Student: The target is a type II toxin-antitoxin system MqsA family antitoxin from Bacillota, and the binder is a 71-residue minibinder.

Target sequence: MRCLLCKSAMENKCTNYIADLGNRIIVIHNVPTQVCSQCGEKSYSFDVSVRIQKLINQVKDIISGIAELSYSEVS

Starting design: DELELFERNLKKVLEENNIEILPQIISVFLEEVADMSPEEAIEMFKEFLKEIGVSEEEAERAAEELKKALN

Structure prediction before any mutation:
């Protein structure tokens, strides 16, 4: 896969995803992420994106302040 | 264009049904359905909502609202 911005090779890494919902912050650790080796642009596959949103939806109404999750964990 | 119309109506339906999805995730969904027919994209939208934790009843309601908005 190549970067949409600069056409360079993408690397498969694990990164932190940070969702700022205003009154809550959710951090998801170890998210499978495609990162451009040249510009650092992050890209997520559809299935990873679905899981990110699912994880956020599972906790956003339960927590206040900051929550930290692992991508591979289910609460 | 068709994708822009779909995007506008999708966002309207999400708002009307109080379904919160991060803008980055909406963009990934739109890319996933970009080469689909409207009918296929609406079915994918329903399944997408169910996968992110929306109840089947709410997902079906939202998909039907999107279908009506595009017709």
């Amino acid at each position: 896969m190549r970067c949409l911005l600069c056409k360079s090779a993408m690397e498969n890494k694990c990164t932190n995803y940070i969702a700022d919902l205003g009154n809550r912050i959710i951090v998801i650790h170890n998210v499978p992420t495609q990162v451009c080796s040249q510009c650092g642009e992050k890209s997520y596959s559809f299935d990873v994106s679905v899981r990110i949103q699912k994880l956020i939806n599972q906790v956003k109404d339960i927590i206040s302040g900051i929550a930290e999750l692992s991508y591979s964990e289910v609460s | 264009d068709e994708l822009e119309l779909f995007e506008r109506n999708l966002k309207k339906v999400l708002e009307e049904n109080n379904i919160e999805i991060l803008p980055q995730i909406i963009s990934v969904f739109l890319e996933e359905v970009a080469d689909m027919s409207p009918e296929e994209a609406i079915e994918m939208f329903k399944e997408f909502l169910k996968e992110i934790g929306v109840s089947e009843e709410e997902a079906e309601r939202a998909a039907e609202e999107l279908k009506k908005a595009l017709n």

How does this design sit on the target?

Tutor: Every structure and binding effect here is a computed estimate, untested by experiment. In a binder loop, Glu20 forms a salt bridge with target Lys60, Ile21 rests against target Gln53, and Leu22 meets target Tyr17 and Ile56. The loop's backbone also hydrogen-bonds to that glutamine.

From the binder's second helix, Ile25 and Val28 touch target Ser49, while Val28, Phe29 and Glu32 gather around target Phe46. From its third helix, Phe48 contacts target Phe46 and Val50, and Ile52 lies against target Val50 and Gln53, with a backbone hydrogen bond to target Asn57.

Student: What does mutating the binder with Ile21Gln + Val28Glu + Phe29Tyr + Glu32Ile do?

Tutor: Predicted affinity is far lower, and no reliable binding arrangement emerges. The binder's second helix changes wherever it met target Phe46. Placing a charge beside that ring may be costly, but no mutation is isolated.

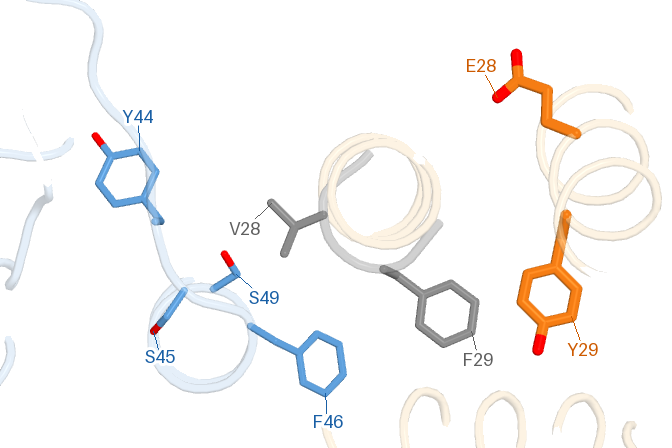
Val28Glu + Phe29Tyr are laid onto the earlier pose near target Phe46 and Ser49, with old side chains gray, new ones orange and target residues blue. The close-ups each come from a single predicted structure, whose polar contacts are dashed; the discussion ignores those that don't recur across predictions.

Student: And Glu20Gly + Phe29Val + Glu32Asn + Phe48His?

Tutor: This variant has much lower predicted affinity and cannot be placed with confidence. Glycine cannot form the salt bridge to target Lys60, and the phenylalanines beside target Phe46 become smaller or more polar. Either change could matter.

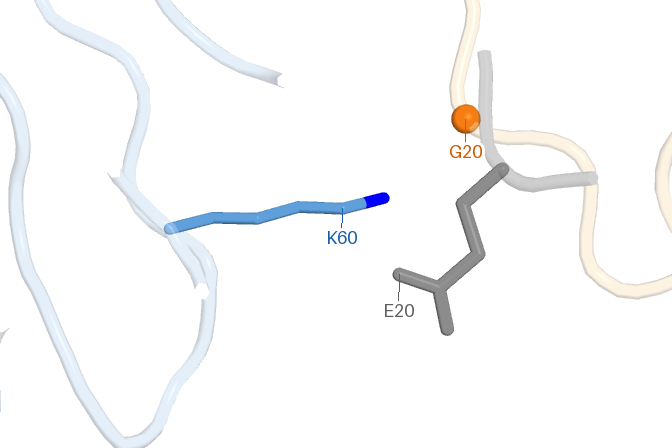
Glu20Gly is shown with target Lys60.

Student: What about Leu22Phe alone?

Tutor: It lowers predicted affinity. The ring keeps target Ile56 and the backbone bond to Gln53, but trades target Tyr17 for Ala19 and Leu21. That suggests the tyrosine contact is worth more than added hydrophobic bulk.

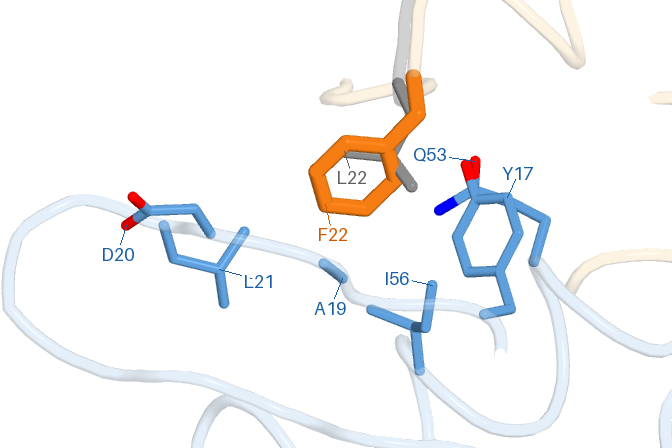
Leu22Phe appears among target Tyr17, Ala19, Leu21 and Ile56.

Student: How does Glu32His fare?

Tutor: Predicted affinity is higher, making this the running best. Both side chains lie against target Phe46, so the partner is unchanged. A mostly neutral, aromatic histidine plausibly suits that ring better than a carboxylate does.

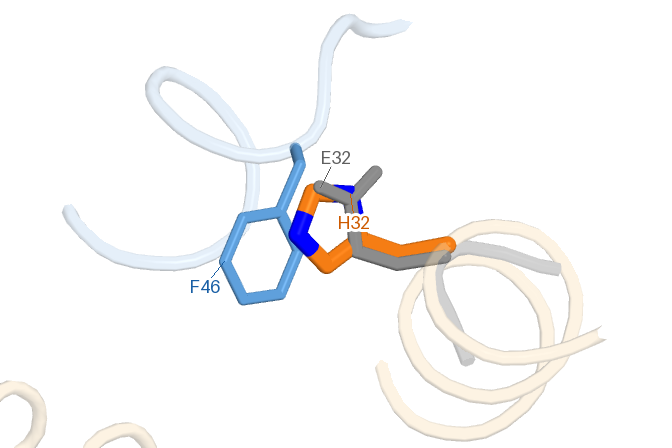
Glu32His is shown beside target Phe46.

Student: With His32 carried forward, what comes of Glu20Asp + Leu22Ile + Gln24Leu + Ile52Phe?

Tutor: Far lower predicted affinity, with no dependable pose. In the running best, binder Gln24 hydrogen-bonds to target Tyr17 and touches Tyr44. Leucine cannot make that bond, and the shorter aspartate might not reach target Lys60, but these are only possibilities.

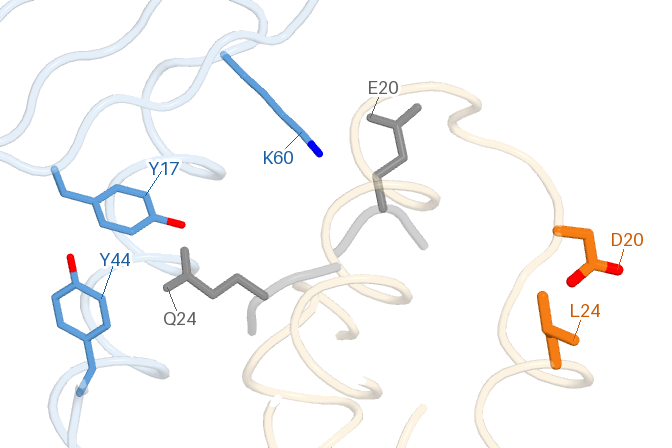
Gln24Leu + Glu20Asp are laid onto the earlier pose with target Tyr17, Tyr44 and Lys60.

Student: And Glu20His + Ile21Ser + Gln24Ile + Glu51Trp?

Tutor: Predicted affinity is much lower, and the binder's placement is uncertain. The variant removes the acid facing target Lys60, shrinks the side chain against target Gln53, and puts a large ring where binder Glu51 only grazed target Val50 and Lys54. Their effects cannot be separated.

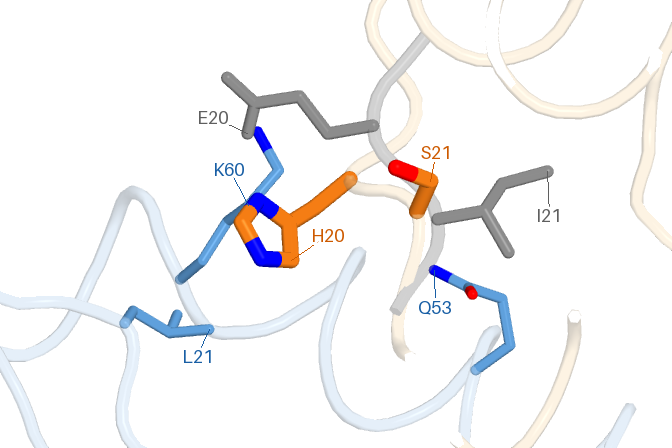
Glu20His + Ile21Ser appear with target Leu21, Gln53 and Lys60.

Student: What happens with Leu22Val + Gln24Glu + Ile25Glu + Glu31Lys?

Tutor: Predicted affinity ends up far lower. Binder Val22 misses target Tyr17, and Glu24 only brushes it. Binder Glu25 hydrogen-bonds to that tyrosine but brings a charge against target Ile52, while binder Val28 leaves target Phe46 and Ser49. Gains include a salt bridge from binder Lys31 to target Glu41, apparently too little to make up for the disturbed packing.

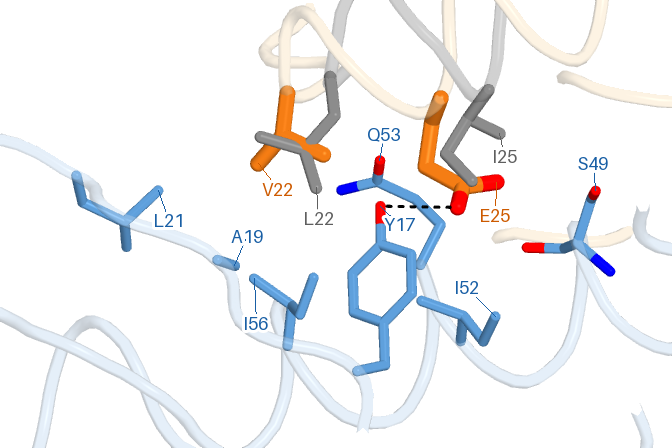
Leu22Val + Ile25Glu are shown among target Tyr17, Ser49, Ile52 and Ile56.

Student: What does Glu20Tyr do by itself?

Tutor: It gives lower predicted affinity. The tyrosine reaches target Leu21 and keeps the backbone bond to Gln53, but the salt bridge to target Lys60 disappears. In this setting, the ring's contact seems not to repay that loss.

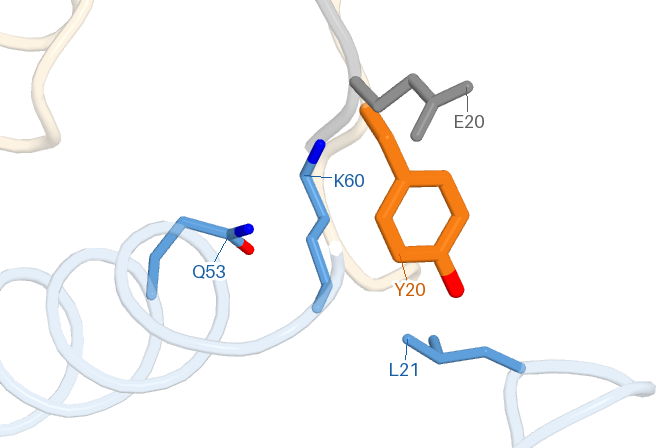
Glu20Tyr appears with target Leu21, Gln53 and Lys60.

Student: How about Glu20His + Gln24Gly + His32Phe + Glu51Tyr?

Tutor: Predicted affinity is far lower, and the binder shifts. Its His20 now engages target Tyr17, Leu21 and Ile56, but its Gly24 and Phe32 find no lasting partner, and its Val28 leaves target Phe46. The loop's new contacts may come at the second helix's expense.

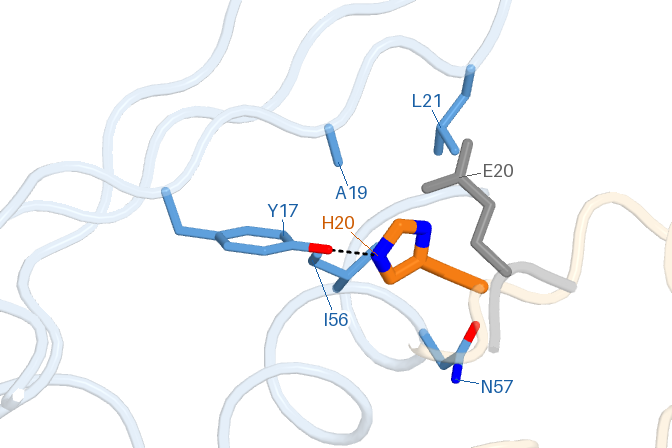
Glu20His is shown near target Tyr17, Leu21, Ile56 and Asn57, with the old binder laid onto the new pose.

Student: And Gln24Glu + Ile25Trp + Phe48Asn + Ile52Val?

Tutor: These give much lower predicted affinity and no trustworthy pose. Tryptophan might crowd the site where binder Ile25 meets target Ser49, Ile52 and Gln53, while the third-helix mutations remove nonpolar surface facing target Phe46 and Val50.

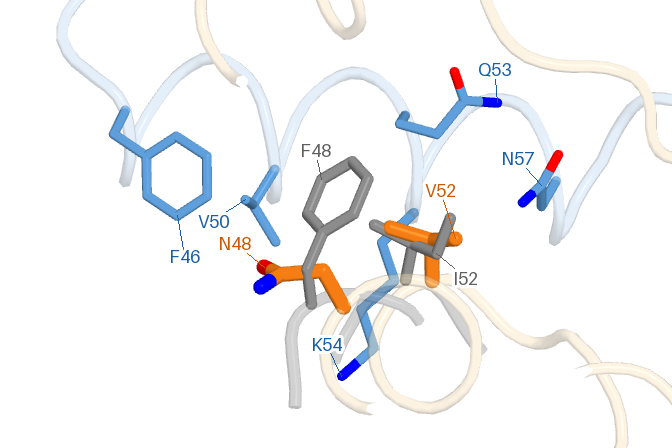
Ile52Val + Phe48Asn appear with target Phe46, Val50, Gln53 and Asn57.

Student: What does Leu22Asp do?

Tutor: Predicted affinity is about the same, so the running best keeps leucine. Aspartate gives up target Ile56 but stays against Tyr17 and hydrogen-bonds to it. Binder Ile25 also reaches that tyrosine, while binder Gln24 lets go of target Tyr17 and Tyr44. The gains and losses appear to cancel.

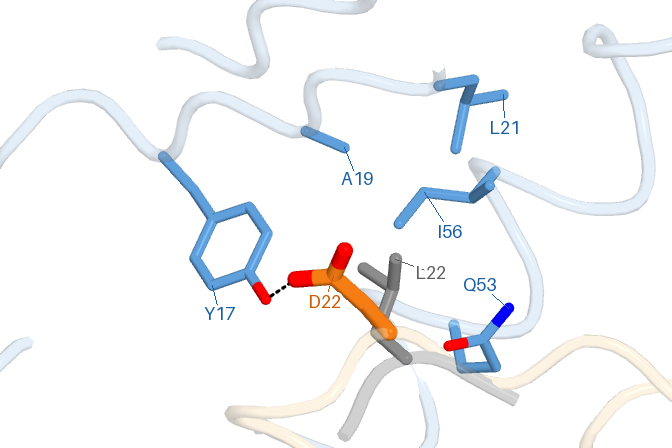
Leu22Asp is shown with target Tyr17, Gln53 and Ile56.

Student: And Asp1Ser?

Tutor: Predicted affinity is higher, so Ser1 joins His32 in the running best. Neither the old nor the new residue stays in touch with the target, so the contacts do not explain this gain.

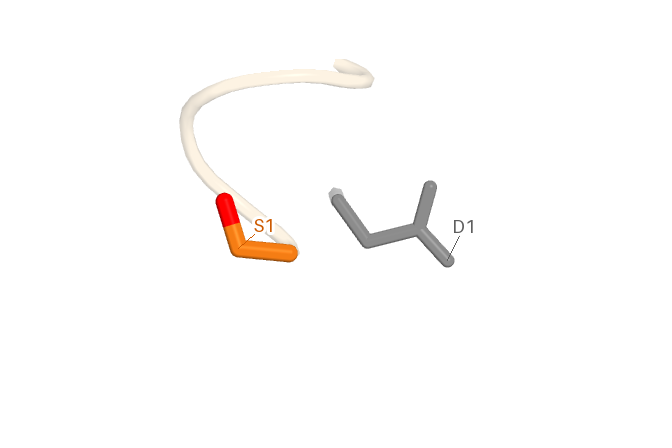
Asp1Ser is shown with no target residue close enough to draw.

Student: What follows from Glu20Tyr + Leu22Asp + Gln24Ile + Lys46Arg?

Tutor: Higher predicted affinity, and all four carry forward. Binder Tyr20 exchanges the salt bridge for packing against target Leu21, Ile56 and Lys60, plus a backbone bond to Gln53. Binder Asp22 hydrogen-bonds to target Tyr17 and touches Ala19. Binder Ile24 lies against target Tyr17 and Tyr44, and binder Arg46 has no regular partner on the target.

Alone, Glu20Tyr lowers predicted affinity and Leu22Asp leaves it level. Together, the tyrosine may cover target Ile56, which leucine vacates, while aspartate takes over glutamine's hydrogen bond and frees binder position 24 to be nonpolar. That is an inference, and no single mutation earns the credit.

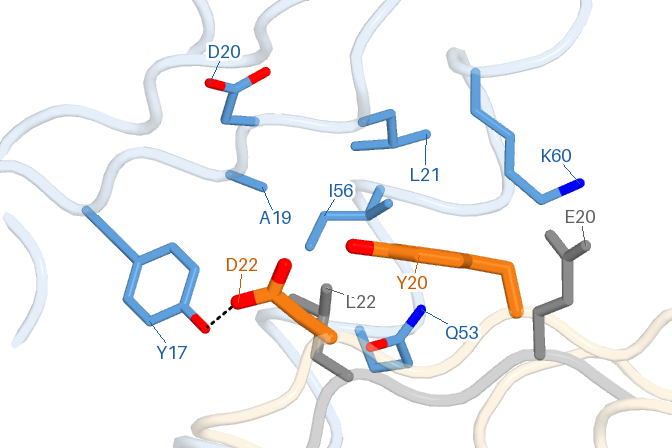
Leu22Asp + Glu20Tyr appear among target Tyr17, Ala19, Leu21, Ile56 and Lys60.

Student: How does Ile21Val + Asp22Val + Glu31Phe + Glu51Gln compare with that?

Tutor: Its predicted affinity is far lower. Binder Val22 keeps only the backbone bond to target Gln53, which binder Val21 now scarcely reaches. Binder Tyr20 also loses target Ile56, and binder Ile25 loses target Tyr17. A loosened fit around the loop is a likely cause.

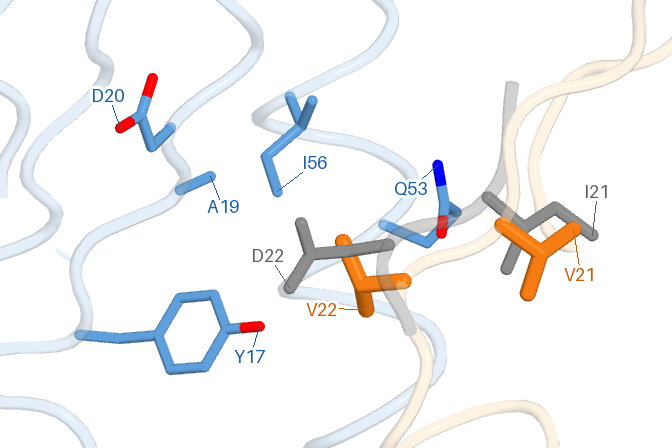
Asp22Val + Ile21Val are shown with target Tyr17, Ala19, Gln53 and Ile56.

Student: And Ile21Thr + Glu31Gln + Glu51His + Ile52Lys?

Tutor: Predicted affinity is much lower, with no convincing placement. The binder isoleucines beside target Gln53 and Val50 become polar or charged, which may spoil their fit, though the other mutations could contribute.

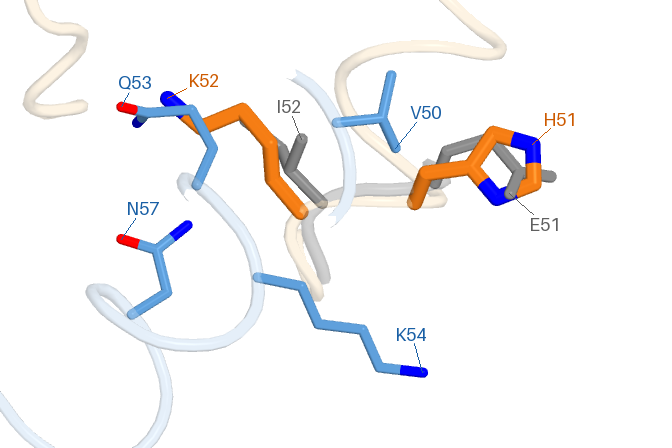
Ile52Lys + Glu51His appear with target Val50, Gln53, Lys54 and Asn57.

Student: What about Val28Met + Phe29Trp + Glu31Val + Ile52Ser?

Tutor: Here predicted affinity is lower. Binder Met28 moves from target Phe46 and Ser49 to Ser43 and Tyr44, and binder Trp29 makes no sustained contact. Binder Ser52 keeps the backbone bond to target Asn57 but loses Val50. New contacts, such as binder Val31 against target Leu4, seem not to compensate.

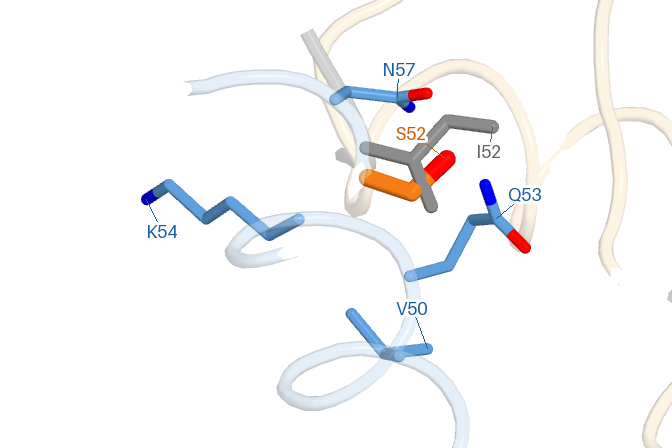
Ile52Ser is shown with target Val50, Gln53 and Asn57.

Student: And Val28Phe alone?

Tutor: Predicted affinity is lower than for the running best. The ring lies along target Lys42, Ser43 and Tyr44 instead of Phe46 and Ser49. Binder Asp22 also loses target Ala19, and binder Ile25 loses target Gln53. Like methionine, phenylalanine appears too large for valine's niche.

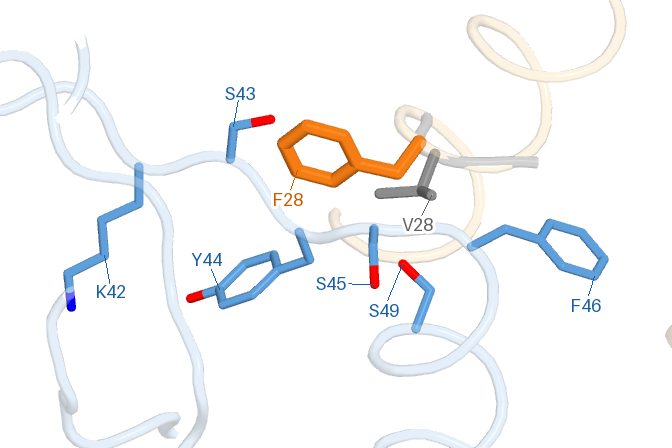
Val28Phe appears with target Lys42, Ser43, Tyr44, Phe46 and Ser49.

Student: Which design is best overall?

Tutor: The one carrying Asp1Ser + Glu20Tyr + Leu22Asp + Gln24Ile + Glu32His + Lys46Arg, whose predicted affinity is far higher than the starting design's and whose interface is modeled with confidence.

Final design: SELELFERNLKKVLEENNIYIDPIIISVFLEHVADMSPEEAIEMFREFLKEIGVSEEEAERAAEELKKALN

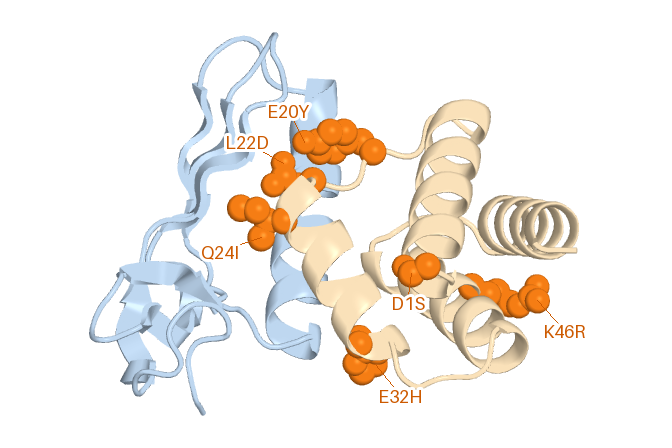
The whole final complex shows the target in pale blue and the binder in pale orange, with side chains that differ from the start as orange spheres.

Student: So what does this target want from a binder?

Tutor: The predictions favor a close, uncharged fit around target Phe46 and Val50: compact Val28, aromatic Phe29 and Phe48, and nonpolar Ile52 on the binder, with histidine rather than glutamate at 32. Single mutations support the choices at 28 and 32; the others rest on contacts and combined changes.

Around target Tyr17, they favor a binder residue 22 that stays against the ring, here hydrogen-bonding Asp22, with nonpolar Ile24 and Ile25 alongside. In that combination, binder Tyr20 covers target Leu21, Ile56 and Lys60, while binder Ile21 and the loop backbone hold target Gln53.

They argue against bulk at binder position 28, losing touch with target Tyr17, and swapping binder Glu20 for tyrosine on its own. More tentatively, they disfavor polar or charged replacements at binder positions 21, 25, 28, 48 and 52.